User: The target is the periplasmic heavy metal sensor: MKKLLPVLAVLLSPTFAAAEGEHVHSSPYAGQEQSLSADDIAALETGAGLGLAKAAELNGMPGPSHVLTMKTELHLNGEQEDRTRNIFQRMRREAIAEGKRLVAGEQALESAFRERSINHGGLREHLRRIEASRAKLRYIHLAAHLAMLHVLSVGQIDRYNELRGYSR

The starting minibinder is: SMEPADQARALILAFVAGRISREEAKAGLARLVEEGHGVEVFMLLQLYQNQLAREGTPRAERARIGLEEIANELFTPREMRIYRNWP

This is the structural model for those sequences.
């Protein structure tokens, strides 16, 4: 990846062009056809974490991606490595599927505004579906961190946090 | 044929051991970043910087500084924040 992946908080920001009448050609959002950037869409559709598991990571619960990167330093045995790869692959597969649903939900909301077909009931339903998908995406990533607790020893978790600079 | 993390580790350790120059290590790590492995490269650079800092010898500190320079040349501060918290 040549560029930074967007932070999830940036993806959640409402960056609408102000519409006064027909449409906004000269707005600061000129050339942006939807609220999600191309980078945001790519990140969501490839299963990027986007900080969704920060609560687990900052509190000493390692994720499968960094554990695989540090397999040598953590002295993972073959069974631990295989289990970690399986957790990572499941998380990535599920995150890709849910990321695509989140993108579709955001695009549907955008289209409803563009077409002037939105009302308060429809708005609530769009947001309910989007937030359900966002919560599930966050669960997918956090659950992978929880699963890692069943793979790693306490000593390996302590070593991980020491090496990452989170403790001591 | 090695996994990207293994390739990055080998380059870092070769630099720390004095077997390759900083520029050679940076060039190899840059190729891995261009191939989409920036998070692995960032994590291993951070990990070995931390280990060298704890070792504390003048040789370890020179190597630590070299790795820090490579990281600053390969990543922006924003990229570093994002990769630090990668899942």
């Amino acid at each position: 990846m040549k560029k930074l992946l967007p932070v999830l908080a940036v993806l959640l920001s409402p960056t609408f062009a102000a519409a006064e009448g027909e449409h906004v050609h000269s707005s600061p959002y000129a050339g942006q056809e939807q609220s999600l950037s191309a980078d945001d869409i790519a990140a969501l559709e490839t299963g990027a974490g986007l900080g969704l598991a920060k609560a687990a990571e900052l509190n000493g619960m390692p994720g499968p991606s960094h554990v695989l990167t540090m397999k040598t330093e953590l002295h993972l045995n073959g069974e631990q490595e295989d289990r970690t790869r399986n957790i990572f692959q499941r998380m990535r597969r599920e995150a890709i599927a849910e990321g695509k649903r989140l993108v579709a939900g955001e695009q549907a909301l955008e289209s409803a505004f563009r077409e002037r077909s939105i009302n308060h009931g429809g708005l609530r339903e769009h947001l309910r579906r989007i937030e359900a998908s966002r919560a599930k995406l966050r669960y997918i990533h956090l659950a992978a961190h929880l699963a890692m607790l069943h793979v790693l020893s306490v000593g390996q978790i302590d070593r991980y946090n020491e090496l990452r600079g989170y403790s001591r | 044929s090695m996994e990207p993390a293994d390739q990055a580790r080998a380059l870092i350790l070769a630099f720390v051991a004095g077997r390759i120059s900083r520029e050679e290590a940076k060039a190899g790590l840059a190729r891995l970043v261009e191939e989409g492995h920036g998070v692995e490269v960032f994590m291993l650079l951070q990990l070995y910087q931390n280990q060298l800092a704890r070792e504390g010898t003048p040789r370890a500190e020179r190597a630590r500084i070299g790795l820090e320079e490579i990281a600053n040349e390969l990543f922006t501060p924003r990229e570093m924040r994002i990769y630090r918290n990668w899942p």

All structures and binding effects here are predicted, not measured, and could be mistaken.

Would phenylalanine in place of the binder's Val33, with tyrosine in place of Thr76, be a step backward?

Expert: Yes, predicted binding worsens. Neither Val33 in helix 2 nor Thr76 in a loop steadily touches the target, and the variant cannot be placed reliably, so contacts don't explain the decline. The starting design remains our reference.

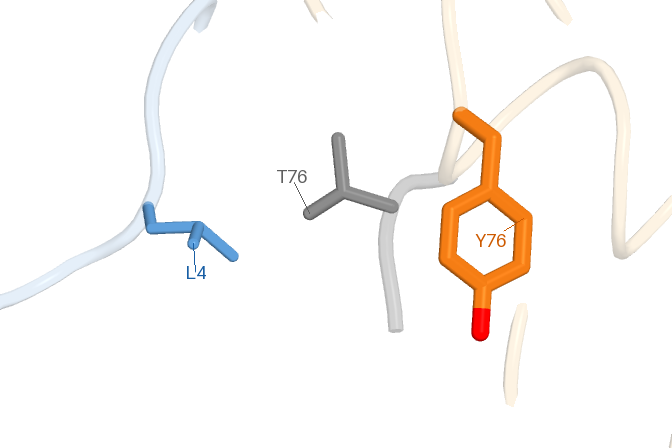
Tyrosine (new, orange) in place of Thr76 (old, gray), overlaid on the reference pose, with target Leu4 (blue). The close-ups each come from a single predicted structure, whose polar contacts are dashed; the text follows the consensus of the predictions, so the two can differ.

User: Should I prioritize leucine in place of Gly36 and valine in place of Trp86?

Expert: No, deprioritize them; predicted binding falls. Both are loop positions. Gly36 has no steady partner, while Trp86 rests against target Ala48 and His66. Valine may cover too little of that surface, but the variant's placement is uncertain and either replacement could be responsible.

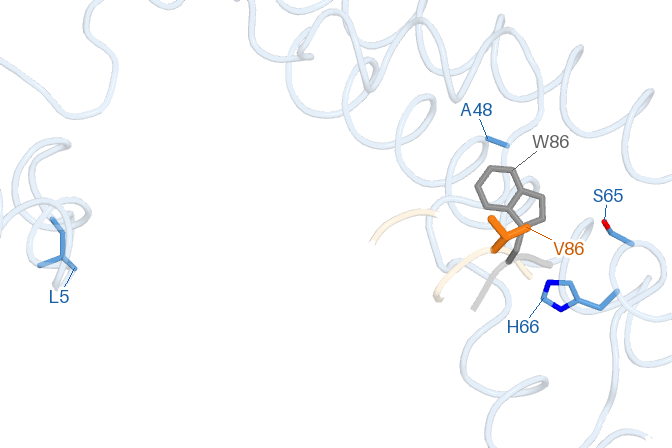
Valine in place of Trp86, with target Ala48, Ser65 and His66.

User: Would threonine in place of Met43 and aspartate in place of Pro87 hurt how this binder sticks?

Expert: No, they should help a great deal. In helix 3, Thr43 keeps methionine's contacts with target His66, Thr69 and Met70, losing Arg164. At the binder's tip, Pro87 touches target Gly49 and bonds to Ser65 through its backbone. Asp87 instead hydrogen-bonds to the backbone of target Ser65 and His66, while its own backbone bonds to His141 and His145. A carboxylate suits exposed backbone amides, which may explain the gain, though neither replacement is tested alone. This becomes the reference.

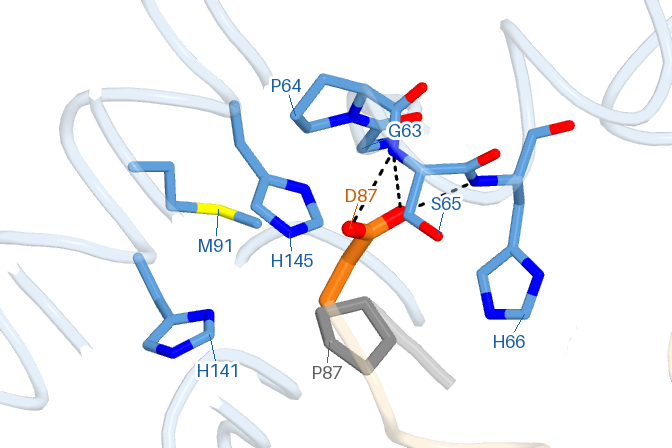
Aspartate in place of Pro87, with target Ser65, His66, His141 and His145.

User: If we introduced alanine in place of Leu47 and threonine in place of Asn50, should we expect improvement?

Expert: Yes, improvement is expected. In helix 3, Leu47 touches target Met70, Glu73 and Leu163; alanine reaches only Leu163. Thr50 rests against Leu163 without asparagine's hydrogen bond to its backbone. Trimming may let neighbors settle: binder Tyr48 now leans on target Glu73, and binder Gln51 and Arg54 bond to target Arg159 and Arg168, respectively. Both replacements carry forward.

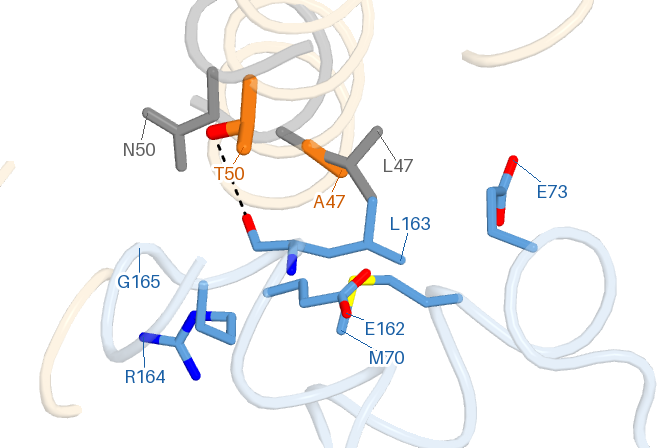
Alanine and threonine in place of Leu47 and Asn50, with target Met70, Glu73 and Leu163.

User: Would swapping the reference for a variant with glutamate in place of Gln46 and asparagine in place of Thr50 improve our hit?

Expert: No, a setback is predicted. Gln46 in helix 3 only grazes target Leu163 and Arg164, whereas glutamate forms a salt bridge with Arg164. Asn50 regains its bond to the target backbone. These gains don't explain the result, though binder Glu3 does lose its salt bridge to target Arg85.

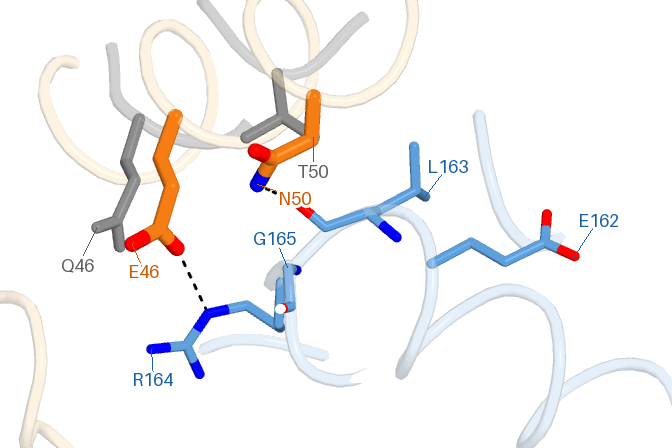
Glutamate and asparagine in place of Gln46 and Thr50, with target Leu163 and Arg164.

User: State how glutamine in place of Glu3 and asparagine in place of Tyr48 alter the interaction.

Expert: The predicted interaction is greatly diminished. Glu3, in the opening loop, pairs with target Lys71 and Arg85, and Tyr48 in helix 3 hydrogen-bonds to target Glu73. Neither replacement holds a steady contact, probably because glutamine lacks the charge and asparagine the reach.

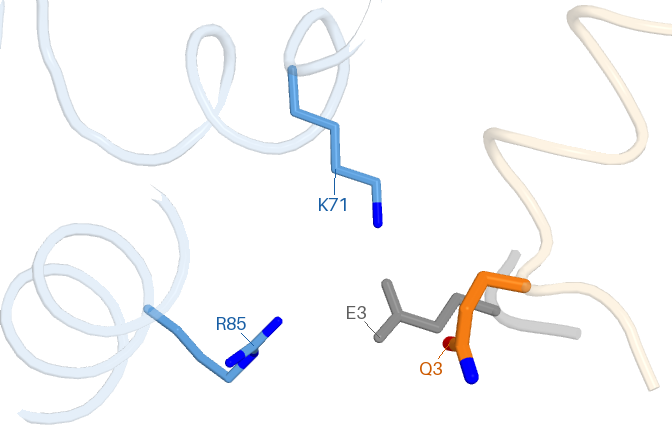
Glutamine in place of Glu3, with target Lys71 and Arg85.

User: Would lysine in place of Glu34 and tryptophan in place of Glu40 be a step backward?

Expert: Yes, modelled binding worsens. Position 34 in helix 2 has no steady target contact either way, and position 40 in helix 3 touches target Thr69 with either side chain. The indole adds bulk without a new partner, but the contacts leave the cause unclear.

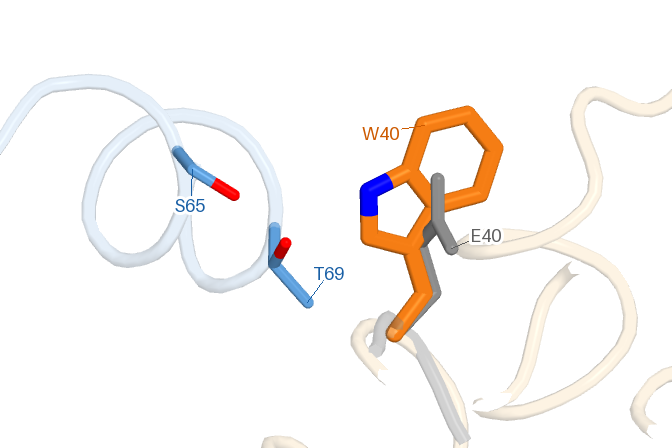
Tryptophan in place of Glu40, with target Ser65 and Thr69.

User: Should I prioritize aspartate in place of Val39 and threonine in place of Asp87?

Expert: No, predicted binding falls sharply. Val39 in helix 3 brushes target Ser65 and His66, and aspartate gains a hydrogen bond to His66. Thr87, however, loses the tip's hydrogen bonds and lies against target Ala53, Glu57 and His145 as the binder shifts. That loss plausibly outweighs the gain.

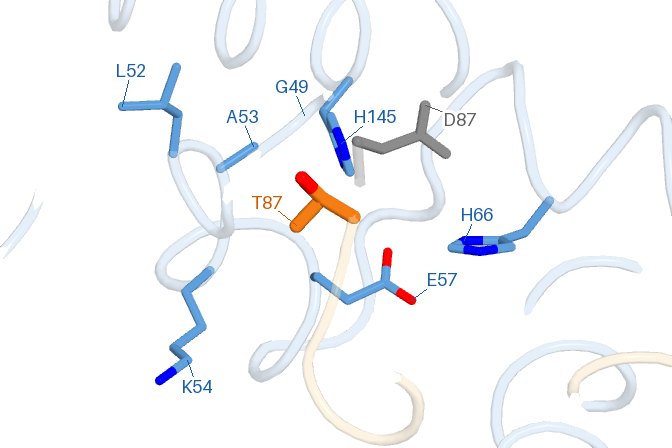
Threonine in place of Asp87, with target Ala53, Glu57 and His145.

User: Would histidine in place of both Leu44 and Asp87 hurt?

Expert: Yes, it's predicted to hurt badly. Leu44 in helix 3 sits against target Thr69, and Asp87 bonds to the target backbone. Histidine may be a poor substitute for both a nonpolar side chain and a small acid, but no dependable pose emerges to show its contacts.

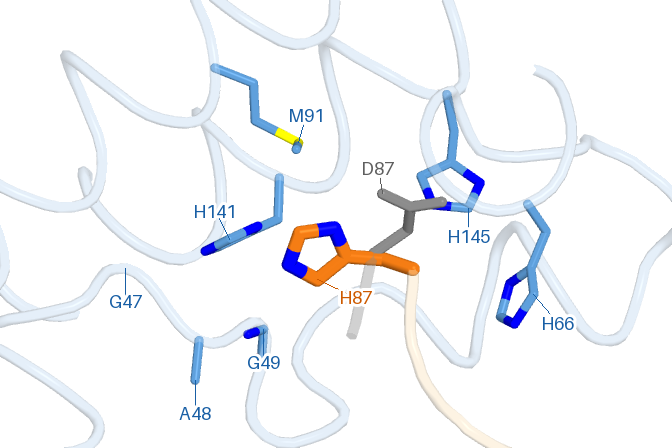
Histidine in place of Asp87, with target His66, His141 and His145.

User: With valine in place of Thr43 and asparagine in place of Asp87, should we expect improvement?

Expert: No, expect a steep decline. Valine preserves threonine's packing but lacks the hydroxyl that bonds to target His66 in the reference. Asn87 loses aspartate's hydrogen bonds and only skims the target, and the binder shifts. Both replacements roughly preserve shape, suggesting that polarity or charge matters here.

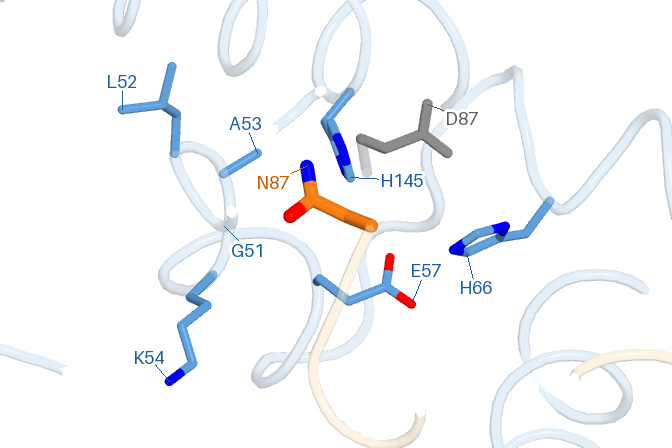
Asparagine in place of Asp87, with target Gly51, Ala53, His66 and His145.

User: Would switching to tryptophan in place of Asp6 and glycine in place of Glu34 improve our hit?

Expert: No, a major setback is predicted. Asp6 in helix 1 grazes target Lys71, and neither new residue makes steady contact. The binder shifts, and its Ile82 leaves target Asp39 and Ala43. The cause may be indirect, such as glycine loosening helix 2.

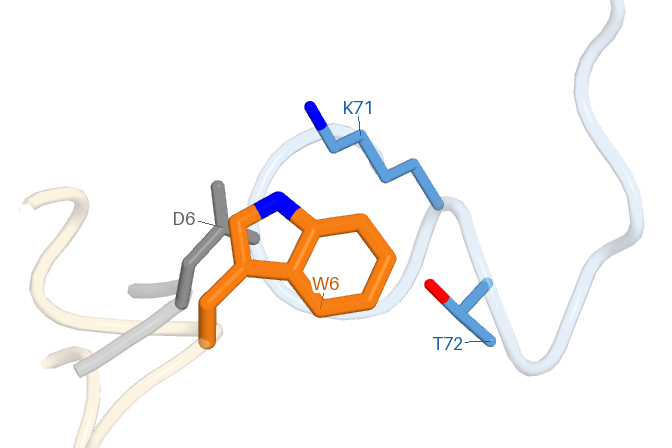
Tryptophan in place of Asp6, with target Lys71 and Thr72.

User: State how alanine in place of Glu3 and leucine in place of Asp87 alter the interaction.

Expert: The computed interaction is much weaker. Alanine gives up the salt bridges to target Lys71 and Arg85. Leucine, whose side chain cannot hydrogen-bond, trades aspartate's network for contact with target Gly49, Gly51 and Ala53. Losing either acid could contribute.

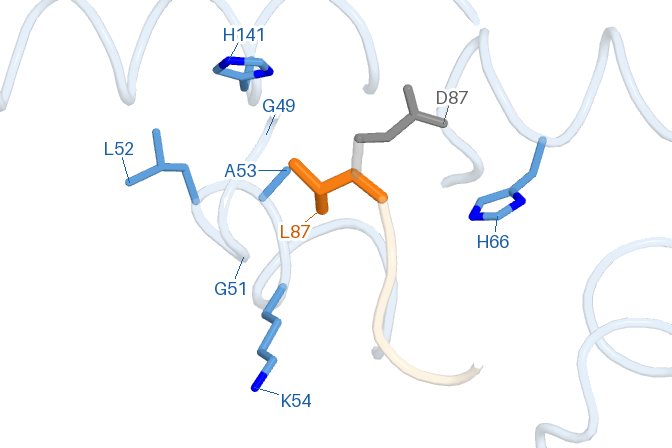
Leucine in place of Asp87, with target Gly49, Gly51 and Ala53.

User: Would asparagine in place of Thr50, isoleucine in place of Gln51 and glutamate in place of Arg81 be a step backward?

Expert: No, a predicted step forward. Asn50 restores the bond to target Leu163's backbone. Beside it, Ile51 gives up glutamine's bond to target Arg159 but offers Leu163 a nonpolar neighbor. In helix 5, Arg81 has no steady partner, whereas Glu81 forms a salt bridge with target Lys54. Better matching of charge and nonpolar surface may both help, though this round cannot separate them. This becomes the reference.

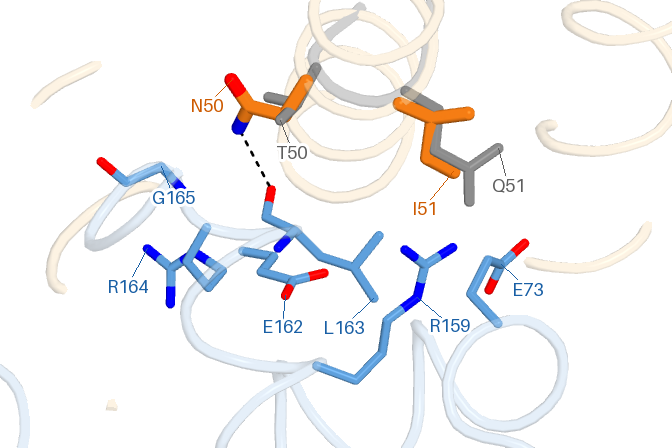
Asparagine and isoleucine in place of Thr50 and Gln51, with target Arg159 and Leu163.

User: Should I prioritize glutamate in place of Gln46 and methionine in place of Gln49?

Expert: No, expected binding falls. In this reference, Gln46 hydrogen-bonds to both the backbone and side chain of target Arg164. Glutamate exchanges those bonds for a salt bridge, while position 49 in helix 3 has no steady partner either way. Both rounds with Glu46 decline, hinting that a neutral amide fits better.

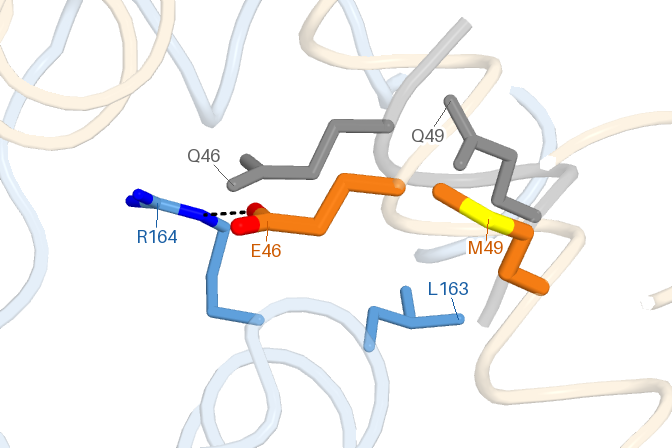
Glutamate and methionine in place of Gln46 and Gln49, with target Leu163 and Arg164.

User: Would phenylalanine in place of Tyr48 and alanine in place of Ile82 hurt?

Expert: Yes, it's predicted to hurt considerably. Phenylalanine still touches target Glu73 but has no hydroxyl to bond with it. In helix 5, alanine loses isoleucine's contacts with target Asp39, Ala43 and Leu50, presumably because it is too short. Either loss may matter.

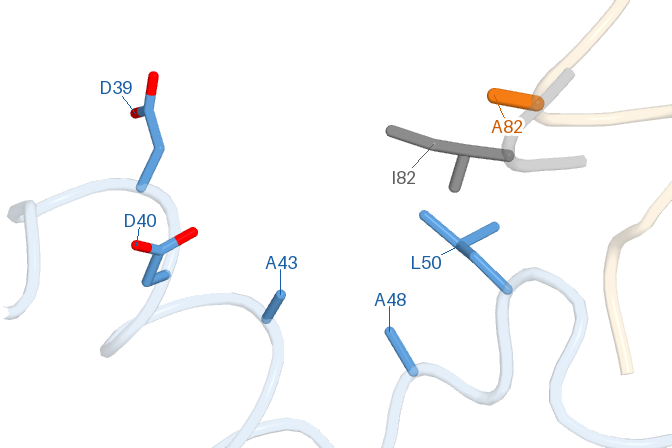
Alanine in place of Ile82, with target Asp39, Ala43 and Leu50.

User: Which design comes out best, and what does this target want?

Expert: The round 13 design, predicted to bind far better than the start, carries Thr43, Ala47, Ile51, Glu81 and Asp87, with Asn50 restored: SMEPADQARALILAFVAGRISREEAKAGLARLVEEGHGVEVFTLLQAYQNILAREGTPRAERARIGLEEIANELFTPREMEIYRNWD

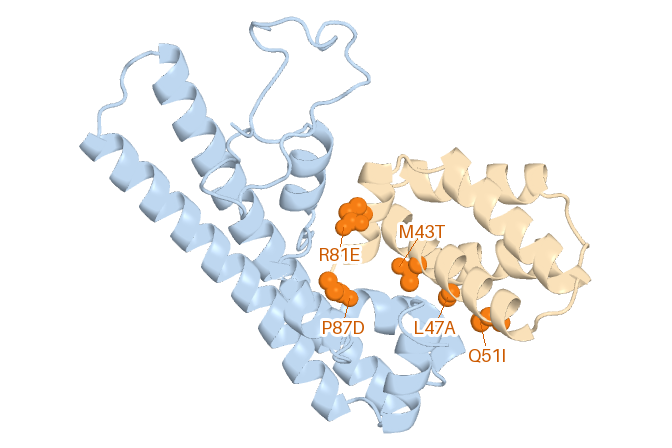
The final complex, with the target pale blue, the binder pale orange and side chains that differ from the start as orange spheres.

Because replacements come in groups, preferences at single positions are inferences. The predictions most consistently favor aspartate at binder position 87, bonding to the backbone of target Ser65 and His66. Along helix 3, they favor hydroxyls on Thr43 and Tyr48 for target His66 and Glu73, neutral Gln46 for target Arg164, and small Ala47 with nonpolar Ile51 against target Leu163. Both asparagine and threonine at position 50 appear in improved designs.

Toward the edges, they favor the binder's acidic Glu3 and Glu81 opposite target Arg85 and Lys54, and bulky side chains at binder positions 82 and 86. They argue against replacing the binder's Asp87, neutralizing Glu3, removing those hydroxyls, putting an acid at position 46, or adding aromatic bulk that finds no new partner.